A binder for this site on the retropepsin-like aspartic protease from Brevundimonas faces a mixed chemical problem. Aliphatic and aromatic side chains lie among charged and polar groups, across both strands and loops, and any polar group that gets covered gives up its contact with water. Every structure and binding outcome here comes from computation, and none from measurement.

Target sequence: MGPEIWVSGPIIQIGMSGPGEASESLEALIDTGASTICIDRRVALRLGLQSVDQTTMEVADGSRIPSTIYAARVTIPELGFNDWERVAAIEMEHPSNRVLLGRSFLRHFITSYNGRDARFHYHRLGPPIYEDWDG

Starting minibinder, 90 residues: QSLSSSKALKITAEIDPDGNLTLKSKNKELKLSFSEELKSLPIDVKKAFRFKSDDGSMEVNLFIYEDENVGILEFKSGKLYAADIKYLKR

Folding the sequences together gives this model.
């Protein structure tokens, strides 16, 4: 039984939703500089995401700011990914439809980037995520 | 691009009059005993409770919000689920 391998471009289309039926289509980037999955706080508000934690985040100037952690369902067809994840809400300068896939997401993969063809390759680490309870 | 997924993971969280929790999904049921009320709450969380399985192998936090009919389950593994909450009466 071989490990599963996925491939994506540098801009990754994802779906995000909260506990209700509302969903949004968003564009994501791999960002090893981020500790978590990061979204614009306007996305959290539009989707009615529910908080599960609070943290502090270090920004570029070295200061630390508070950030709310929400539960969000994240769907990534290119990676066969469909799971509830923790997402940190930050204030972004760019349009609110941008997502950063940080280290909390990446820790489940060996990820490599081939700069010649602009493709990320993903090899999942550890046992498959079993939805013990759902299946 | 639209996603062709089945309905989102639907979990019903039933809280009985004694404060114990039963989680139900389409073909599974999990019973958990009340363990403690969590005192340090994330923003907008109204109440949070911890439950444990009889053998101690599973531990779940339930976060309850302004709309007390919807909650978030957080398993010790870090796994999250949305749940519809039902409060059973005697």
């Amino acid at each position: 039984m071989g490990p599963e391998i996925w491939v994506s471009g540098p801009i990754i289309q994802i779906g995000m939703s909260g506990p209700g039926e509302a969903s949004e289509s968003l564009e994501a980037l791999i960002d090893t500089g981020a500790s978590t999955i990061c979204i614009d706080r306007r996305v959290a508000l539009r989707l009615g995401l529910q908080s599960v934690d609070q943290t502090t985040m270090e920004v570029a100037d070295g200061s630390r700011i508070p950030s709310t952690i929400y539960a969000a369902r994240v769907t990534i067809p290119e990676l066969g990914f469909n799971d509830w994840e923790r997402v940190a809400a930050i204030e972004m300068e760019h349009p609110s439809n941008r997502v950063l896939l940080g280290r909390s997401f990446l820790r489940h993969f060996i990820t490599s980037y081939n700069g010649r063809d602009a493709r990320f390759h993903y090899h999942r680490l550890g046992p498959p995520i079993y939805e013990d309870w759902d299946g | 691009q639209s996603l062709s997924s089945s309905k989102a993971l639907k979990i019903t969280a039933e809280i009985d009059p004694d404060g114990n929790l039963t989680l139900k999904s389409k073909n599974k049921e999990l019973k958990l005993s009340f363990s403690e009320e969590l005192k340090s709450l994330p923003i907008d969380v109204k109440k949070a409770f911890r439950f444990k399985s009889d053998d101690g192998s599973m531990e779940v936090n339930l976060f309850i919000y302004e709309d007390e009919n919807v909650g978030i389950l957080e398993f010790k593994s870090g796994k999250l689920y949305a749940a519809d909450i039902k409060y059973l009466k005697r």

Each trial makes substitutions in the binder, starting from the incumbent, the best design so far, and is judged against it.

Problem 1. True or false: Ala8 to Leu with Ala82 to Pro strengthens predicted binding.

Solution. True, predicted binding improves, and both substitutions are kept. In a binder loop, Leu8 retains alanine's contact with target Arg73 and also reaches Trp84. On strand 7, Pro82 still meets target Trp84 but no longer Pro19. Fuller nonpolar coverage of the tryptophan may explain the gain, though neither substitution is tested alone.

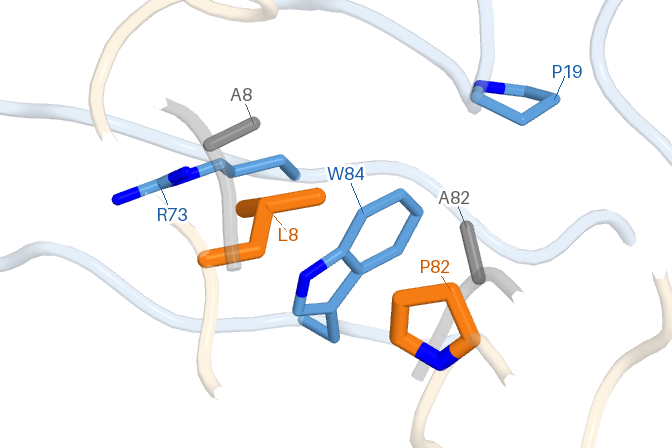
Ala8 to Leu and Ala82 to Pro, with old side chains gray, new ones orange, and target Pro19, Arg73 and Trp84 blue. The close-ups each come from a single predicted structure, whose polar contacts are dashed; a bond that most other predictions lack is treated as absent in the text.

Problem 2. What is your verdict on Val45 to Gln with Lys79 to Tyr: a help, a hindrance, or neither?

Solution. A major hindrance to predicted binding. Loop residue 45 goes from grazing target Ser51 to hydrogen bonding with its backbone. On strand 7, however, Lys79's salt bridge to target Asp83 and contact with Tyr130 give way to tyrosine contacts with target Arg107 and Ile129. Binder Pro42 and Ile43 also lose contacts, and the new interactions apparently cannot compensate.

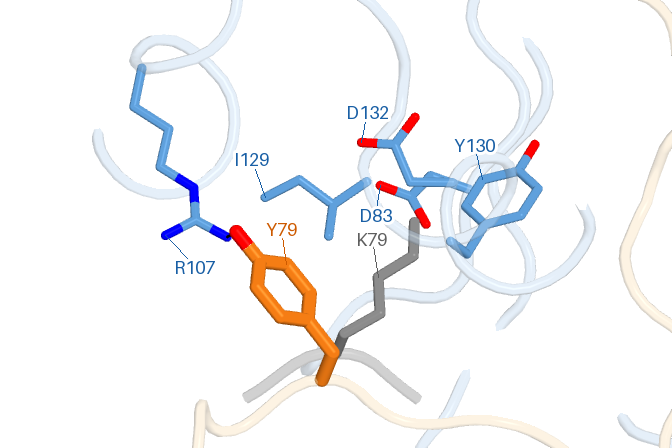
Lys79 to Tyr, with target Asp83, Arg107, Ile129 and Tyr130.

Problem 3. Does Pro42 to Lys with Leu80 to Glu cost anything in binding?

Solution. Yes, much predicted binding is lost, and the binder cannot be placed reliably. Loop residue Pro42 normally rests against target Ser51, Val52 and Asp53, and Leu80, on strand 7, against target Val52, Ala71 and Arg86. Putting charges beside these partly nonpolar surfaces is probably costly.

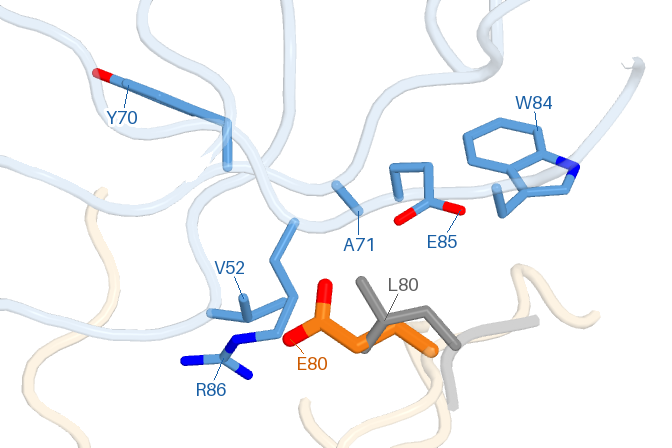
Leu80 to Glu, overlaid on the incumbent's pose, with target Val52, Ala71 and Arg86.

Problem 4. True or false: Gly78 to Pro with Pro82 to His strengthens predicted binding.

Solution. False; predicted binding gets far weaker, with no dependable arrangement of the complex. In the incumbent's strand 7, Gly78 brushes target Arg86 and Pro82 lies against target Trp84. Proline restricts a backbone that glycine leaves free, and histidine is larger and more polar than proline, so either could be responsible.

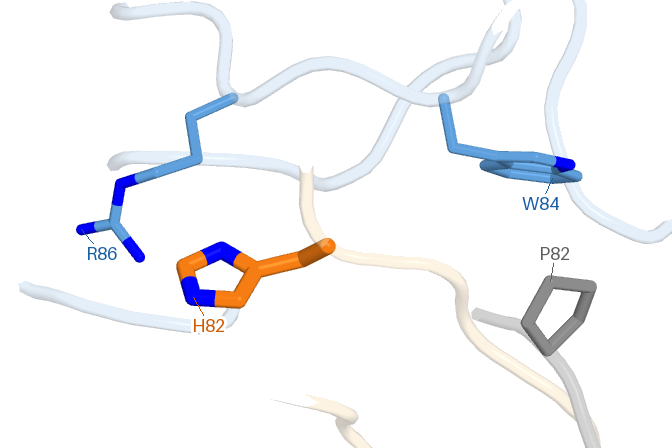
Pro82 to His, overlaid on the incumbent's pose, with target Trp84 and Arg86.

Problem 5. Is Ile11 to Arg with Tyr81 to Gln a help, a hindrance, or neither?

Solution. A severe hindrance in the prediction, which leaves the binder's position uncertain. Beforehand, Ile11 on strand 1 contacts target Trp133, and Tyr81 on strand 7 contacts target Asp132. Arginine may disturb the nonpolar surroundings of that tryptophan, although losing the tyrosine ring could matter too.

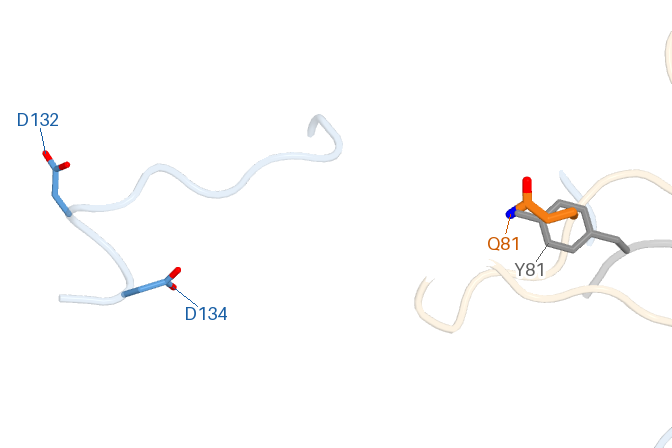
Tyr81 to Gln, with target Asp132 and Asp134.

Problem 6. Does Ile43 to Pro cost anything in binding?

Solution. No, it gains predicted binding and joins the incumbent. This loop residue keeps its backbone hydrogen bond to target Ser51 and its contact with Thr68, and now meets Gln54 as well. The compact ring may seat the loop better in this design, but the contacts do not establish the cause.

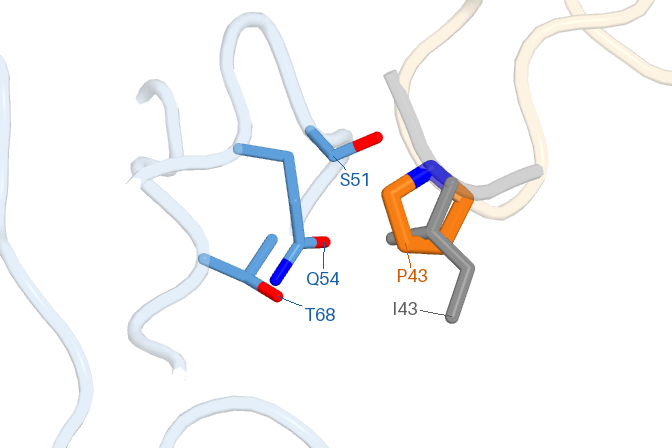
Ile43 to Pro, with target Ser51, Gln54 and Thr68.

Problem 7. True or false: Lys28 to Glu strengthens predicted binding.

Solution. False; predicted binding is essentially unchanged, so Lys28 stays. The lysine, on strand 3, lies against target Trp133, whereas glutamate only skims it, and binder Ile72 loses contact with target Gln50. Other binder residues also surround the tryptophan, which may be why the charge reversal is tolerated.

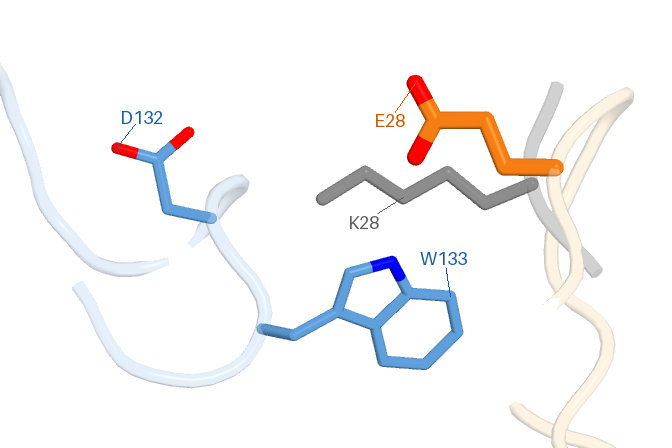
Lys28 to Glu, with target Asp132 and Trp133.

Problem 8. What is your verdict on Leu80 to Val with Tyr81 to Asn: a help, a hindrance, or neither?

Solution. A large predicted hindrance, with no trustworthy placement of the binder. In the incumbent, Leu80 covers target Ala71 and Arg86, while Tyr81 only grazes target Asp132 and Trp133. Valine may be too short to fill leucine's place, but its effect cannot be separated from asparagine's.

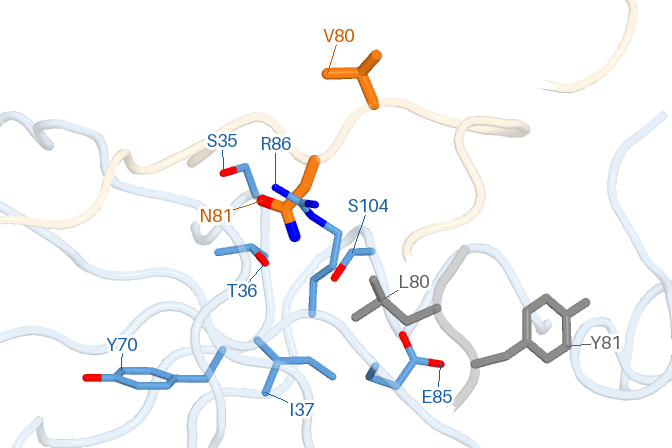
Leu80 to Val and Tyr81 to Asn, overlaid on the incumbent's pose, with target residues including Tyr70, Glu85 and Arg86.

Problem 9. Does Ile11 to Leu with Val70 to Ala cost anything in binding?

Solution. No, predicted binding improves, and both are carried forward. Leu11 meets target Trp133 as isoleucine does, and position 70 on strand 6 has no lasting target contact in either form. Binder Pro43 even loses its backbone hydrogen bond to target Ser51. The contacts do not explain the gain; leucine's different branching may fit the ring better.

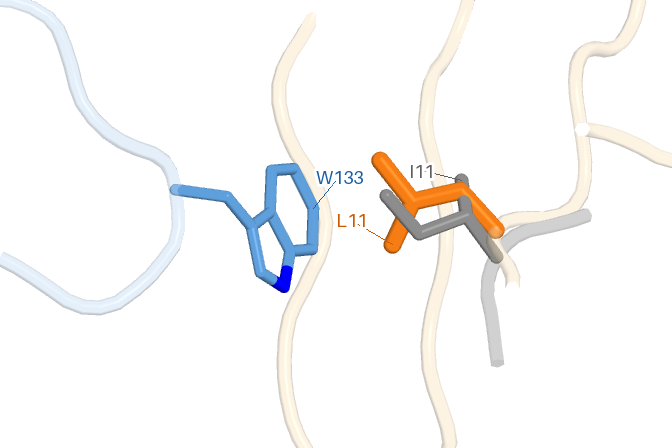
Ile11 to Leu, with target Trp133.

Problem 10. True or false: Glu29 to Tyr with Lys79 to Thr strengthens predicted binding.

Solution. False; predicted binding gets weaker. Position 29 on strand 3 hardly reaches target Trp133 either way. Thr79, short and uncharged, forfeits the salt bridge to target Asp83 and merely brushes Glu131, while binder Tyr65 loses its packing against target Ser51. The missing charge pair, shared with trial 2, is a likely contributor.

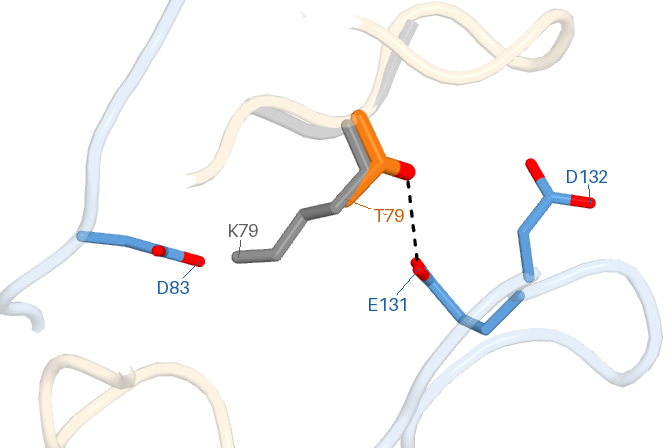
Lys79 to Thr, with target Asp83, Glu131 and Asp132.

Problem 11. Is Glu74 to Ile a help, a hindrance, or neither?

Solution. A hindrance: predicted binding falls steeply, and no reliable complex emerges. Glu74, on strand 6, forms a salt bridge with target Arg86. Isoleucine generally suits strands but offers arginine neither a countercharge nor a side-chain hydrogen bond, so this lone substitution suggests that the pairing matters.

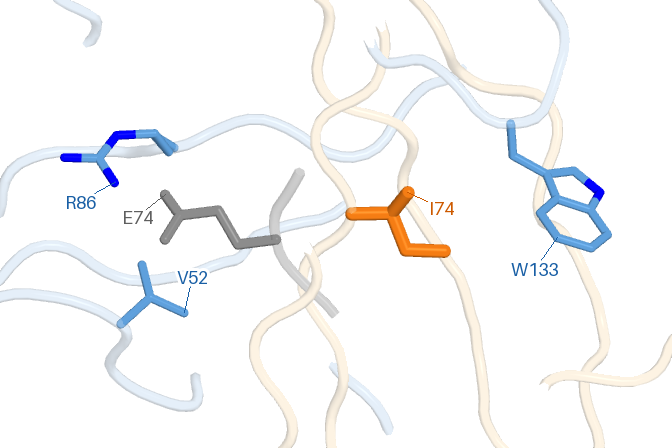
Glu74 to Ile, overlaid on the incumbent's pose, with target Val52, Arg86 and Trp133.

Problem 12. Does Leu9 to Trp with Glu74 to Phe cost anything in binding?

Solution. Yes, the predicted loss is large, and the binder's placement is unresolved. Loop residue Leu9 has only a glancing contact with target Trp133, while replacing Glu74 again removes the partner of target Arg86. That alone could account for the result, leaving tryptophan's effect unknown.

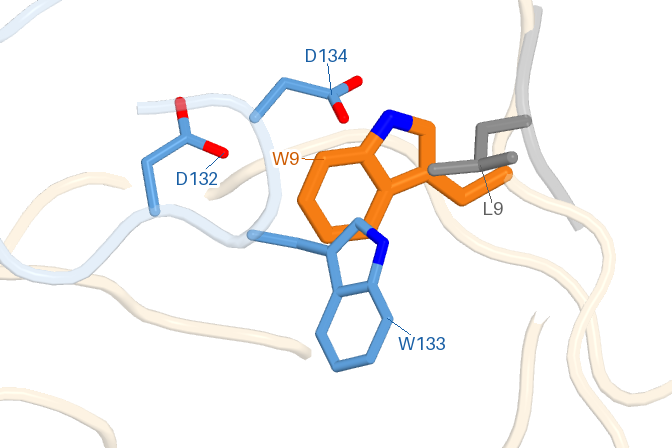
Leu9 to Trp, overlaid on the incumbent's pose, with target Asp132, Trp133 and Asp134.

Problem 13. True or false: Tyr65 to Phe strengthens predicted binding.

Solution. False; predicted binding is far weaker, and the fit becomes uncertain. From its loop, Tyr65 leans on target Gln50 and Ser51 and hydrogen bonds to the Ser51 backbone. Phenylalanine keeps the ring and lacks only the hydroxyl, which points to that hydrogen bond as an anchor.

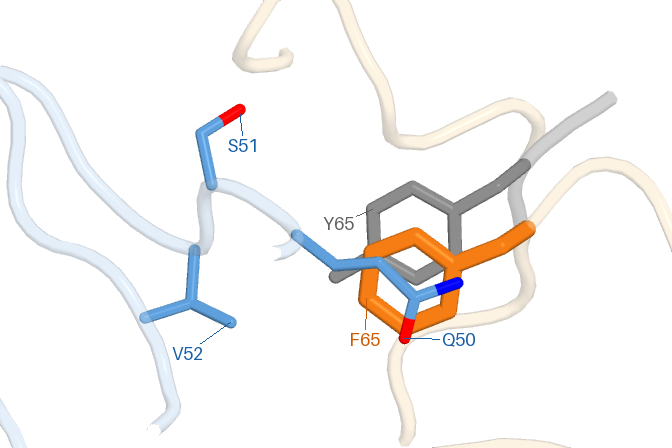
Tyr65 to Phe, with target Gln50, Ser51 and Val52.

Problem 14. What is your verdict on Pro43 to Thr: a help, a hindrance, or neither?

Solution. Neither, really; predicted binding holds, and Pro43 stays. Threonine gives up proline's contacts with target Gln54 and Thr68, and binder Pro42 parts from target Val52. Despite the gain in trial 6, neither these contacts nor the ring at position 43 seems essential in this incumbent.

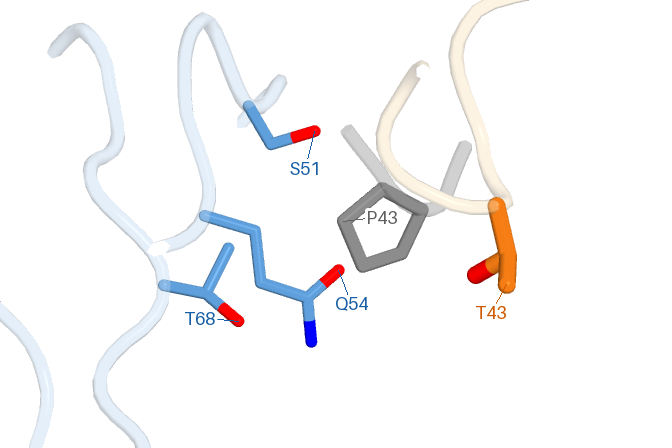
Pro43 to Thr, with target Ser51, Gln54 and Thr68.

Problem 15. Does Gly78 to Phe cost anything in binding?

Solution. Yes, predicted binding drops sharply, with no convincing position for the binder. Gly78 scarcely meets target Arg86, so lost contacts explain little. Since the variant carrying proline here also fares badly, the position may need glycine's small size or backbone freedom.

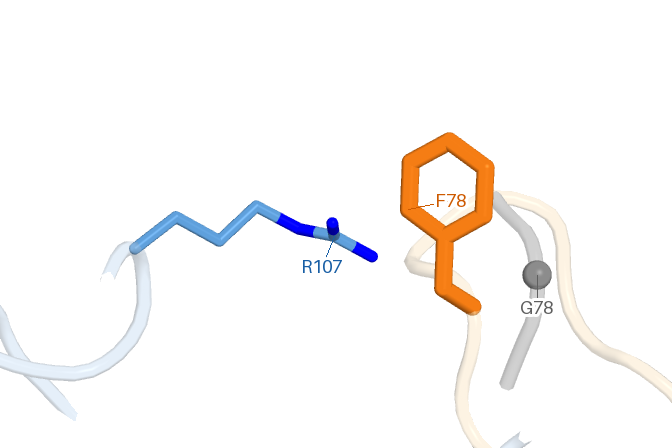
Gly78 to Phe, with target Arg107.

Problem 16. True or false: Pro42 to Trp strengthens predicted binding.

Solution. False; predicted binding gets much weaker, and the complex is poorly defined. Pro42 nestles against target Ser51, Val52 and Asp53. Tryptophan, like the lysine in trial 3, is larger and releases proline's backbone constraint, so it may crowd the target or reshape the loop.

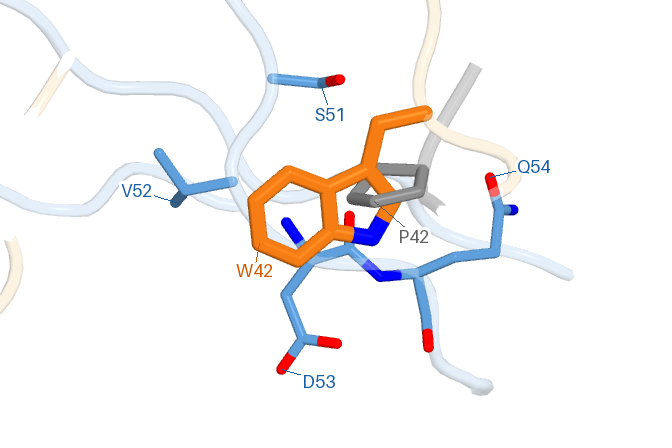
Pro42 to Trp, overlaid on the incumbent's pose, with target Ser51, Val52, Asp53 and Gln54.

Problem 17. Is Leu80 to Phe a help, a hindrance, or neither?

Solution. A major hindrance to predicted binding. Phe80 keeps target Ala71 but trades Glu85 and Arg86 for Val52 and Trp84, and the binder shifts. Its Lys28 gains a hydrogen bond to the backbone of target Asp132, but its Tyr65 loses packing against target Ser51, and its Ile72 leaves target Val52 and Ala71. The larger ring seems to displace its neighbours.

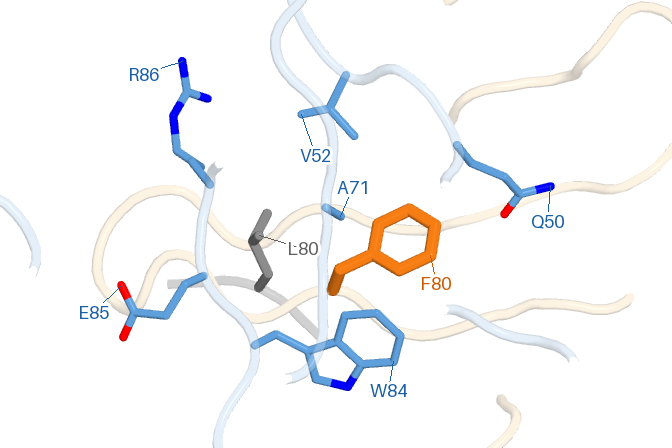
Leu80 to Phe, with target Val52, Ala71, Trp84, Glu85 and Arg86.

Problem 18. Does Leu3 to Tyr cost anything in binding?

Solution. Yes, a great deal of predicted binding is lost, and the binder's location becomes doubtful. Leu3 sits in a loop near the amino terminus with no persistent target contact, so the interface contacts offer no explanation.

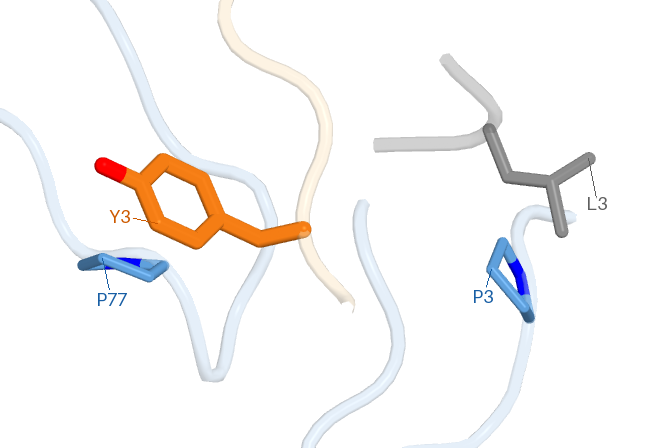
Leu3 to Tyr, overlaid on the incumbent's pose, with target Pro3 and Pro77.

The best design overall comes from trial 9 and is predicted to bind far better than the start, with a confidently modelled interface. It carries Ala8 to Leu, Ile11 to Leu, Ile43 to Pro, Val70 to Ala and Ala82 to Pro.

Final sequence: QSLSSSKLLKLTAEIDPDGNLTLKSKNKELKLSFSEELKSLPPDVKKAFRFKSDDGSMEVNLFIYEDENAGILEFKSGKLYPADIKYLKR

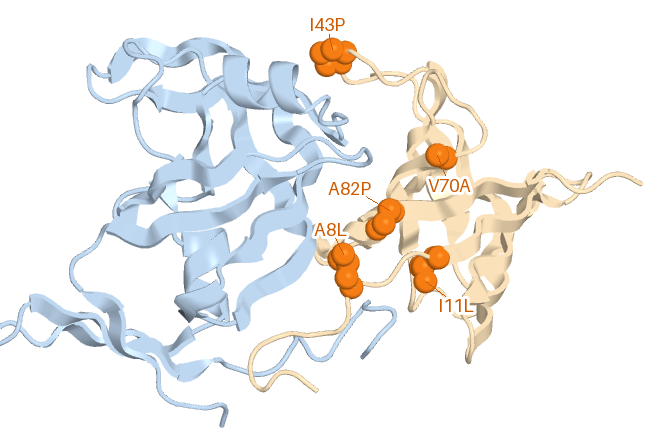
The final complex, with the target pale blue, the binder pale orange, and side chains that differ from the start as orange spheres.

The predictions favor close, largely nonpolar packing on three parts of the target. Target Trp133 is surrounded by binder Leu11, Leu23, Lys28, Leu30, Phe75 and Tyr81, with hydrogen bonds from Ser25 and Tyr81. Target Trp84 takes binder Leu8 and Pro82. The patch at target Val52 and Ala71 takes binder Phe63, Ile72 and Leu80, where a medium-sized aliphatic side chain at position 80 fares best among those tried.

They also favor specific polar partners: binder Glu74 for target Arg86, binder Lys79 for target Asp83, and the hydroxyl of binder Tyr65 for the backbone of target Ser51, which binder Asp44 also hydrogen bonds. Single substitutions support Glu74 and Tyr65, while the case for Lys79 rests on paired ones.

Binder positions 28 and 43 allow some variation. Elsewhere, the predictions favor keeping Pro42, Gly78 and, for unclear reasons, Leu3. They disfavor added bulk at positions 42, 78 and 80, removal of the polar anchors, and probably new charges within the nonpolar patches.